The target is the UPF0178 protein SAMN05216210_0276, or possibly one domain of it. Its site is a partly hydrophobic helical surface with a loop at each end.

Target sequence: MTLWIDADACPKPIREIVLRASKRRQIPLIMVANHSLGLPPAPLLRQIVVPGGADEADHYIIEHSVPGDLVVTADIPLADGLVRREVTAINPRGQIYDKGSIGERLAVRNLMDELRGAGLAGRSGPAPFSERDKQAFANALDRLLSQSGQ

Starting binder, a 93-residue minibinder: QRSLAEQLVQRFLQRFFRRLRQREGRLRTDDAKIASAYALLDDVAAEFDQELRQNAGRISRRQARQLRQILQRFRDDFMFNYRRYLAMQRASQ

This is the structural model for those sequences.
């Protein structure tokens, strides 16, 4: 098992939770971003910088992750590609993407994009990241790693 | 703040997914689940059309046409993903 972070949209507190879990459970961690995160070196931590936009980071994760890996991402299209390949995906707010719900989320996202593009929907940004979200993520991550025998 | 159009679409989504989940566990085959999903989409679209007519003073005819087109594309998008999901579940059994 390898842990992956799509770091371009991952809050720093969530990255720290994953780093601690990687160290505690001795699981390799790869952070993928379009810029250096300036992180100190750690034995199981690798940072991959992919030039270009967020699509290039997504492509890298899909290309190099394998079944049984776990990816932290807020990007629904990336999560859809991952769950189809038996790669576990979790968002920074602690929601686990599964095959049953991911197509629903993608279709709803596309519908809301069309409403906004037509001027029929107003502001739709997510709520600010909270301490409750951090706690929910930590709990969900711990559950996933325990279920995998890690 | 949400616009009236957005509120009606959110109600459409809530109704569709709630009824889909309620029926899905009682159905044995992928074909029955697919047929049920199409029937539910049609039922909830009819309810949505009724709500558009009830709000004709606040939603223009042009906006209503746009909303119907957007929901038709949602229908196609959802059903494409739903068929793919069912096929993956069958392959994992």
């Amino acid at each position: 098992m390898t842990l992956w972070i799509d770091a371009d949209a991952c809050p720093k507190p969530i990255r720290e939770i994953v780093l601690r879990a990687s160290k505690r459970r001795q699981i390799p961690l790869i952070m993928v971003a379009n810029h250096s995160l300036g992180l100190p070196p750690a034995p199981l931590l690798r940072q991959i910088v992919v030039p270009g936009g967020a699509d290039e980071a997504d492509h890298y994760i899909i290309e190099h992750s394998v079944p049984g890996d776990l990816v932290v991402t807020a990007d629904i299209p990336l999560a859809d590609g991952l769950v189809r390949r038996e790669v576990t995906a979790i968002n920074p707010r602690g929601q686990i993407y599964d095959k049953g719900s991911i197509g629903e989320r993608l279709a709803v996202r596309n519908l809301m994009d069309e409403l906004r593009g037509a001027g029929l929907a107003g502001r739709s940004g997510p709520a600010p990241f909270s301490e409750r979200d951090k706690q929910a993520f930590a709990n969900a991550l711990d559950r996933l790693l325990s279920q995998s025998g890690q | 703040q949400r616009s009236l159009a957005e509120q009606l679409v959110q109600r459409f989504l809530q109704r569709f997914f709630r009824r889909l989940r309620q029926r899905e566990g009682r159905l044995r085959t992928d074909d029955a689940k697919i047929a049920s999903a199409y029937a539910l989409l049609d039922d909830v679209a009819a309810e949505f059309d009724q709500e558009l007519r009830q709000n004709a003073g606040r939603i223009s005819r042009r906006q209503a046409r746009q909303l119907r087109q957007i929901l038709q594309r949602f229908r196609d998008d959802f059903m494409f993903n739903y068929r793919r999901y069912l096929a993956m579940q069958r392959a994992s059994q």

The binder meets target residues around K99 to G122 mainly through its helices 1 and 3. All structures and outcomes here are model predictions, untested by experiment. Each candidate is made from the running best and compared with it. Replacements are always in the binder.

The first candidate is V9->Y/F17->Y/Q66->F. V9 rests on target L111 and L115, F17 on target E104 and V108, and Q66 grazes target A118 and L120. The set is a heavy loser for predicted binding. No reliable pose emerges, so crowding by the larger side chains is only a possibility.

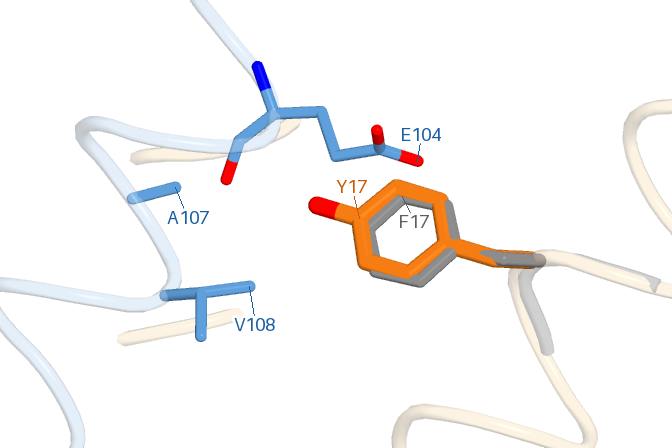
F17->Y overlaid on the earlier pose near target E104, A107 and V108, with the old side chain gray, the new orange and the target blue. These views use one predicted model apiece and draw its polar contacts as dashes; the text goes by what most predictions agree on, which may be fewer bonds.

In R73->Y/R84->Y, R73 starts in a salt bridge with target E114, while binder R84 lies near the like-charged target R84. The pair severely impairs predicted binding. The complex cannot be modelled with confidence, but losing the salt bridge may contribute.

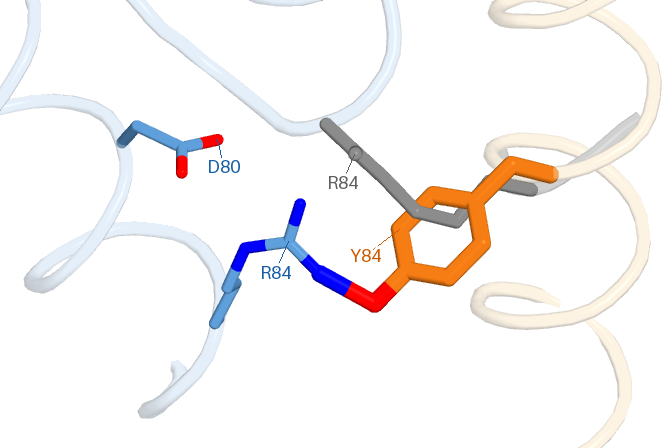
Binder R84->Y beside target D80 and R84.

E6->V/I70->E alters E6, which touches target M112 and A121 and hydrogen-bonds to the G122 backbone, and I70, which sits against target L111, E114 and L115. Predicted binding goes far down, and the pose is uncertain. Valine has no side-chain hydrogen bond to offer, and glutamate probably suits neither the leucines nor the acidic E114.

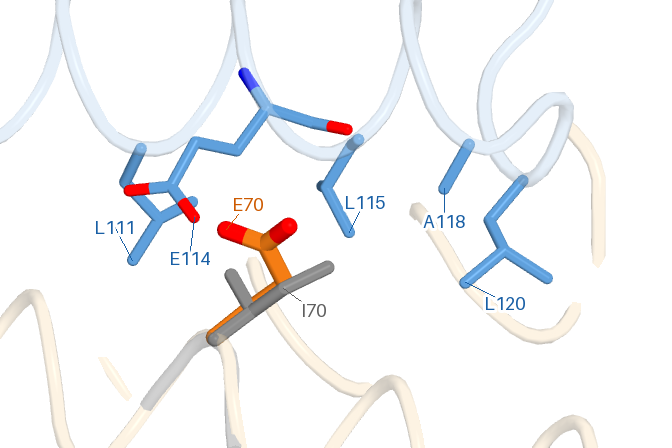
I70->E overlaid on the earlier pose near target L111, E114 and L115.

Next is A5->P/N81->L, where A5 contacts target L120 and N81 contacts target G103. Predicted binding improves, and this becomes the running best. P5 retains L120, while L81 extends to target L106 and A107, and binder F78 takes over from D77 against A107. Leucine plausibly covers this nonpolar patch better, although proline may also contribute.

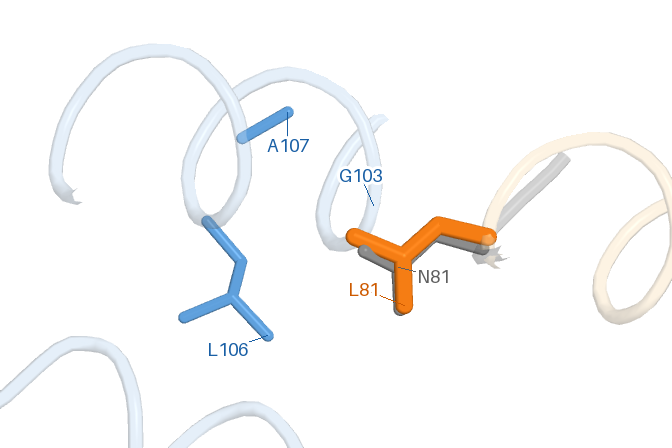
N81->L with target G103, L106 and A107.

Q63->G/L71->F/R73->Y changes the contacts of Q63 with target L120, L71 with target L111 and R73 with target E114. The set is a loser for predicted binding. F71 still meets L111, but G63 and Y73 hardly reach their partners. Lost packing and the missing salt bridge are both plausible costs.

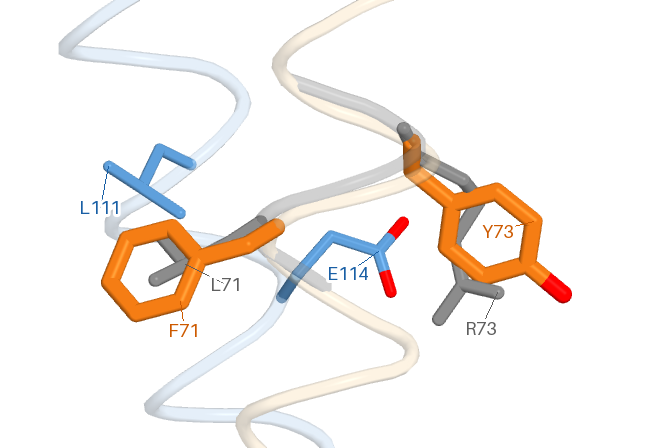
R73->Y and L71->F with target L111 and E114.

R21->I/R84->E replaces two arginines that, in the running best, form salt bridges with target E104 and D80, respectively. The pair greatly impairs predicted binding. I21 has no stable contact, and binder L13 and L71 leave target L111. Binder E84 pairs with target R84, which apparently cannot make up for the losses.

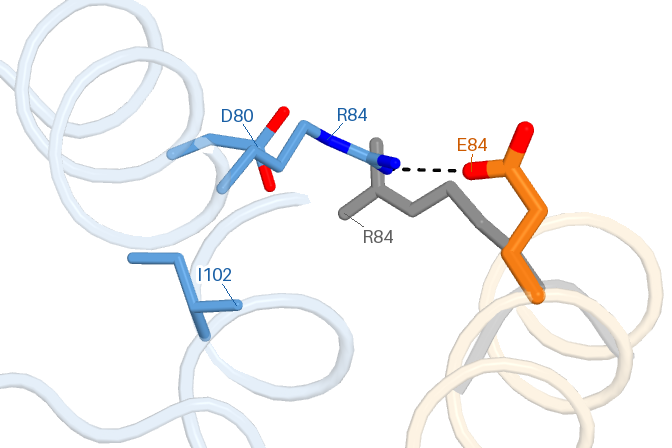
Binder R84->E with target D80, R84 and I102.

In P5->E/V9->I, the outgoing residues lie against target L120 (P5) and target L111 and L115 (V9). Predicted binding goes down. Both new residues keep those partners, yet binder I70 and L71 lose L111. The larger isoleucine may displace helix 3, though its effect is not isolated.

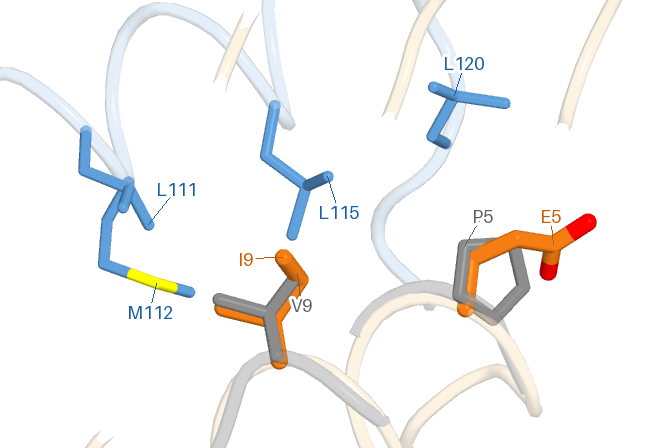
V9->I and P5->E with target L111, L115 and L120.

R21->H/Y85->D/Q89->M involves R21, salt-bridged to target E104, Y85, resting on target K99 and G100, and Q89, which has no consistent contact. Predicted binding improves, and all three replacements are carried forward. H21 hydrogen-bonds to E104, D85 hydrogen-bonds to the target G103 backbone, and M89 covers K99 and G100. The likely benefit is a new backbone bond with the loop still covered.

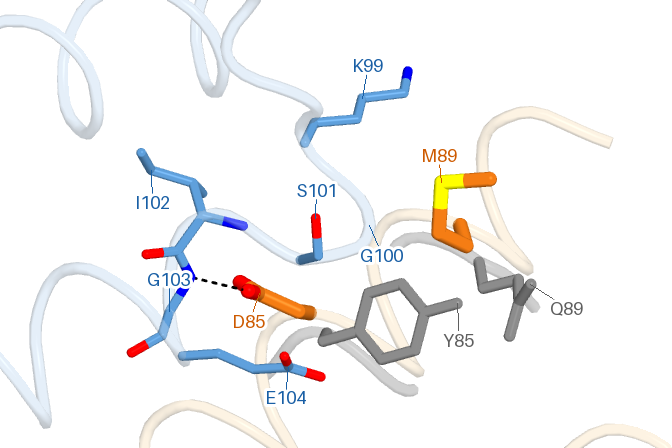
Y85->D and Q89->M along target K99 to E104.

F78->P/L81->E replaces F78, which meets target E104 and A107, and L81, which spans target G103, L106 and A107. The pair is a major loser for predicted binding. P78 only brushes A107, and E81 keeps just G103. Proline probably distorts helix 3, and a charge is ill suited to this nonpolar patch.

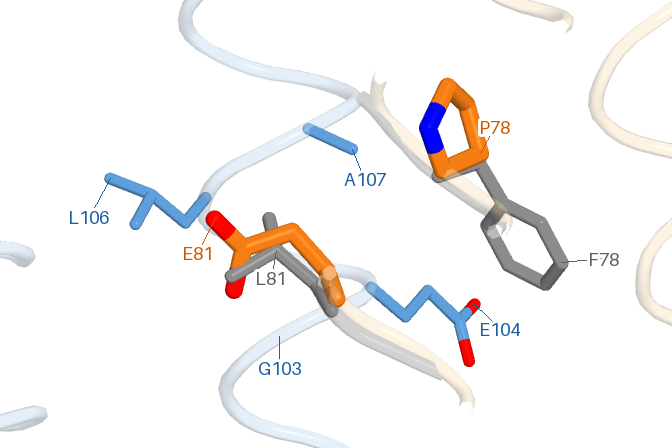
L81->E and F78->P with target G103, E104, L106 and A107.

S3->T/L81->G changes the same leucine along with S3, which hydrogen-bonds to the target L120 backbone. The pair impairs predicted binding. T3 keeps the bond and adds target A121, whereas G81 scarcely touches target G103. Losing the leucine's packing is the likelier cause.

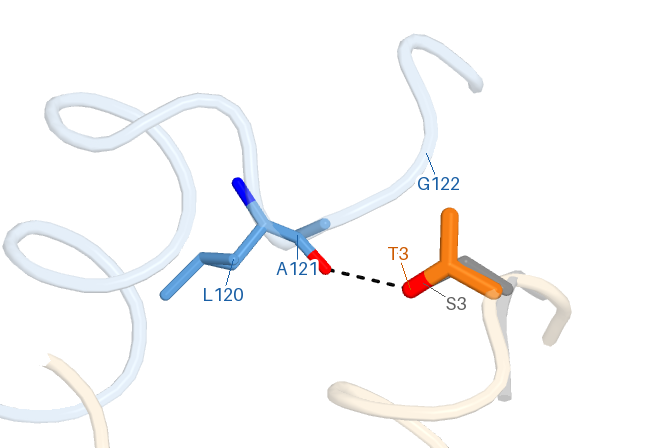
S3->T with target L120, A121 and G122.

In S3->P/L67->R/R84->I, S3 and L67 both engage target L120, and binder R84 bridges to target D80. Predicted binding falls steeply, leaving no dependable pose. Proline cannot donate a hydrogen bond, arginine brings charge to a hydrophobic contact and isoleucine cannot form a salt bridge, so any of them could be responsible.

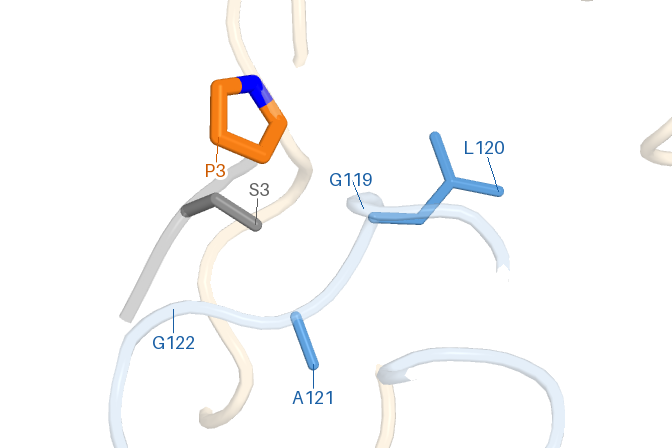
S3->P overlaid on the earlier pose near target G119 to G122.

L13->M/L71->R replaces two leucines touching target L111, with L13 also on target V108. Predicted binding holds about steady, and the running best stands. M13 preserves both contacts. R71 has no lasting contact, but binder I70 regains L111, which may compensate.

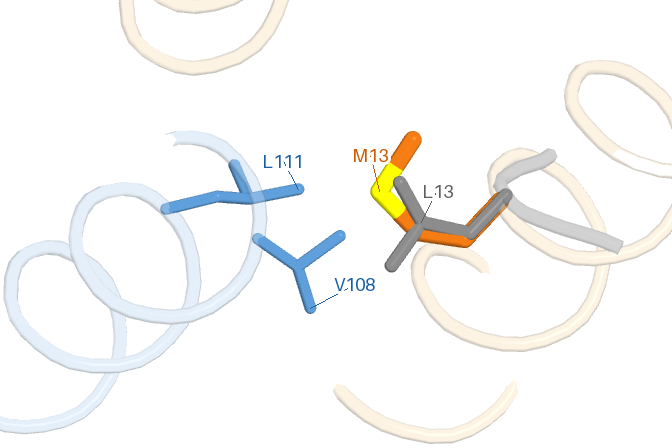
L13->M with target V108 and L111.

I70->N/R84->T alters I70, lying on target E114 and L115, and binder R84, paired with target D80. This candidate is a heavy loser for predicted binding. N70 hydrogen-bonds to E114 and keeps L115, while T84 loses D80 and only grazes target R84. The missing salt bridge is a reasonable suspect, as is added polarity beside L115.

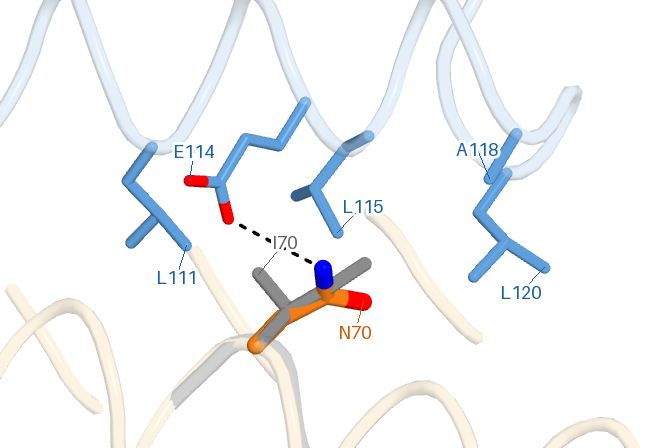
I70->N with target L111, E114 and L115.

S3->T/M89->I revisits S3, bonded to the target L120 backbone, and changes M89, which covers target K99 and G100. The pair hardly moves predicted binding and is not kept. Those contacts persist, and T3 again adds target A121. Threonine's apparent tolerance here points to glycine as the liability in S3->T/L81->G.

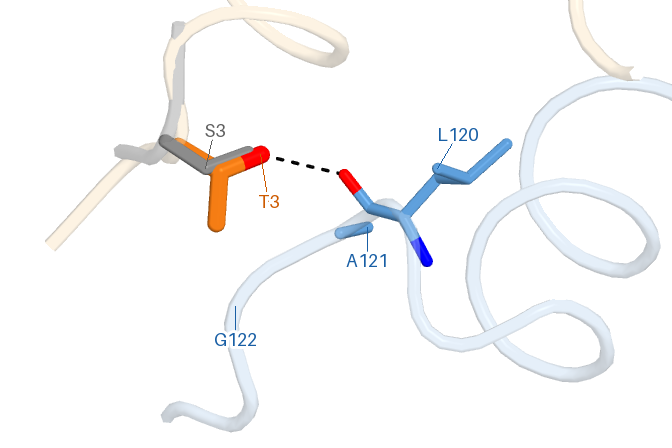
S3->T beside target L120, A121 and G122.

L13->A/R73->E/F74->L affects L13 on target V108 and L111, R73 on target E114, and F74 on target A107, V108 and L111. Predicted binding goes sharply down. A13 barely reaches V108, L74 shifts to L111 and E114, and E73 places a negative charge near E114. Thinner hydrophobic packing and repulsion probably combine.

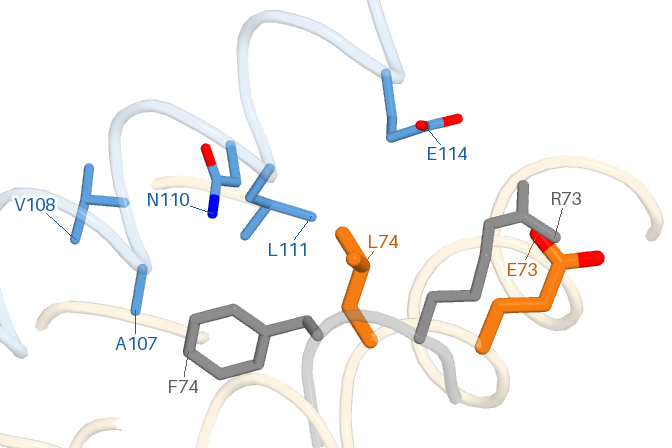
F74->L and R73->E with target A107, V108, L111 and E114.

In R84->E/M88->E/M89->N, binder R84 initially pairs with target D80, M88 lies on target R84 and K99, and M89 on target K99 and G100. Predicted binding deteriorates greatly. E88 forms a salt bridge with K99 and N89 hydrogen-bonds to the G100 backbone, but E84 has no stable partner. The new polar contacts seem not to offset losing the arginine and methionines.

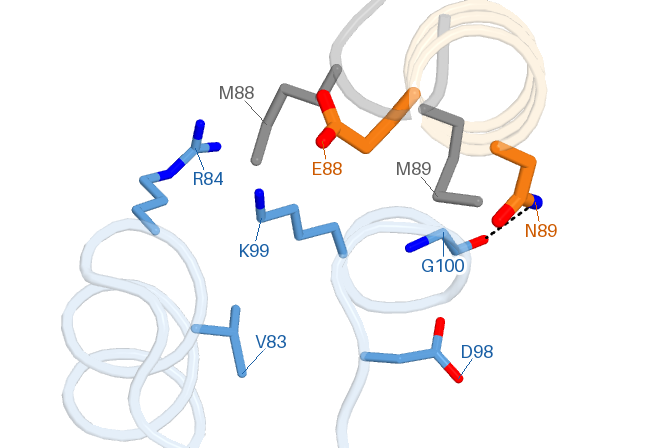
M88->E and M89->N with target R84, K99 and G100.

I70->A/M89->I changes I70, against target E114 and L115, and M89, against target K99 and G100. The pair is roughly neutral for predicted binding and is not kept. A70 makes only marginal contact, and I89 retains G100. Bulk at position 70 therefore appears dispensable, so the earlier losses there may reflect polarity or the accompanying replacements.

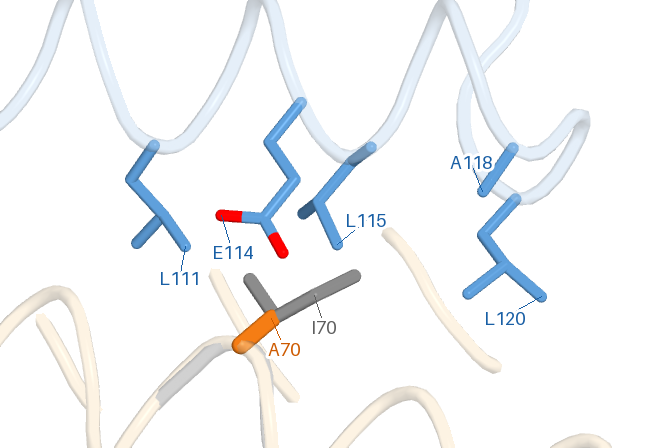
I70->A with target L111, E114 and L115.

The best design overall carries A5->P/R21->H/N81->L/Y85->D/Q89->M. Its modelled interface is confident, and its predicted binding is far better than that of the starting binder.

Final sequence: QRSLPEQLVQRFLQRFFRRLHQREGRLRTDDAKIASAYALLDDVAAEFDQELRQNAGRISRRQARQLRQILQRFRDDFMFLYRRDLAMMRASQ

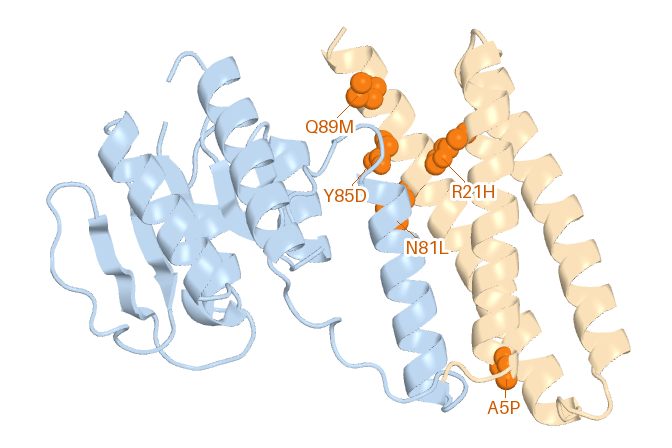
The final complex, with the target pale blue, the binder pale orange and side chains that differ from the start as orange spheres.

The predictions favor hydrophobic coverage along the target helix: binder V9, L13, F74 and F78 over target A107, V108, L111 and L115, and leucine at binder position 81 over target G103, L106 and A107. At the loops, they favor serine or threonine at position 3 to bond with the target L120 backbone, aspartate at 85 for the nearby target G103 backbone, and methionine or isoleucine at 89 against target G100.

They also favor keeping binder R73 opposite target E114 and binder R84 opposite target D80. Every candidate lacking either arginine is predicted to bind worse, although neither is ever replaced alone. Positions 70 and 71 look more forgiving, accepting alanine and arginine, respectively, in the combinations tried. The changes to avoid, on the same combined evidence, are acidic side chains near target E114, proline within helix 3, extra bulk at position 9, and small side chains at 13 or 81.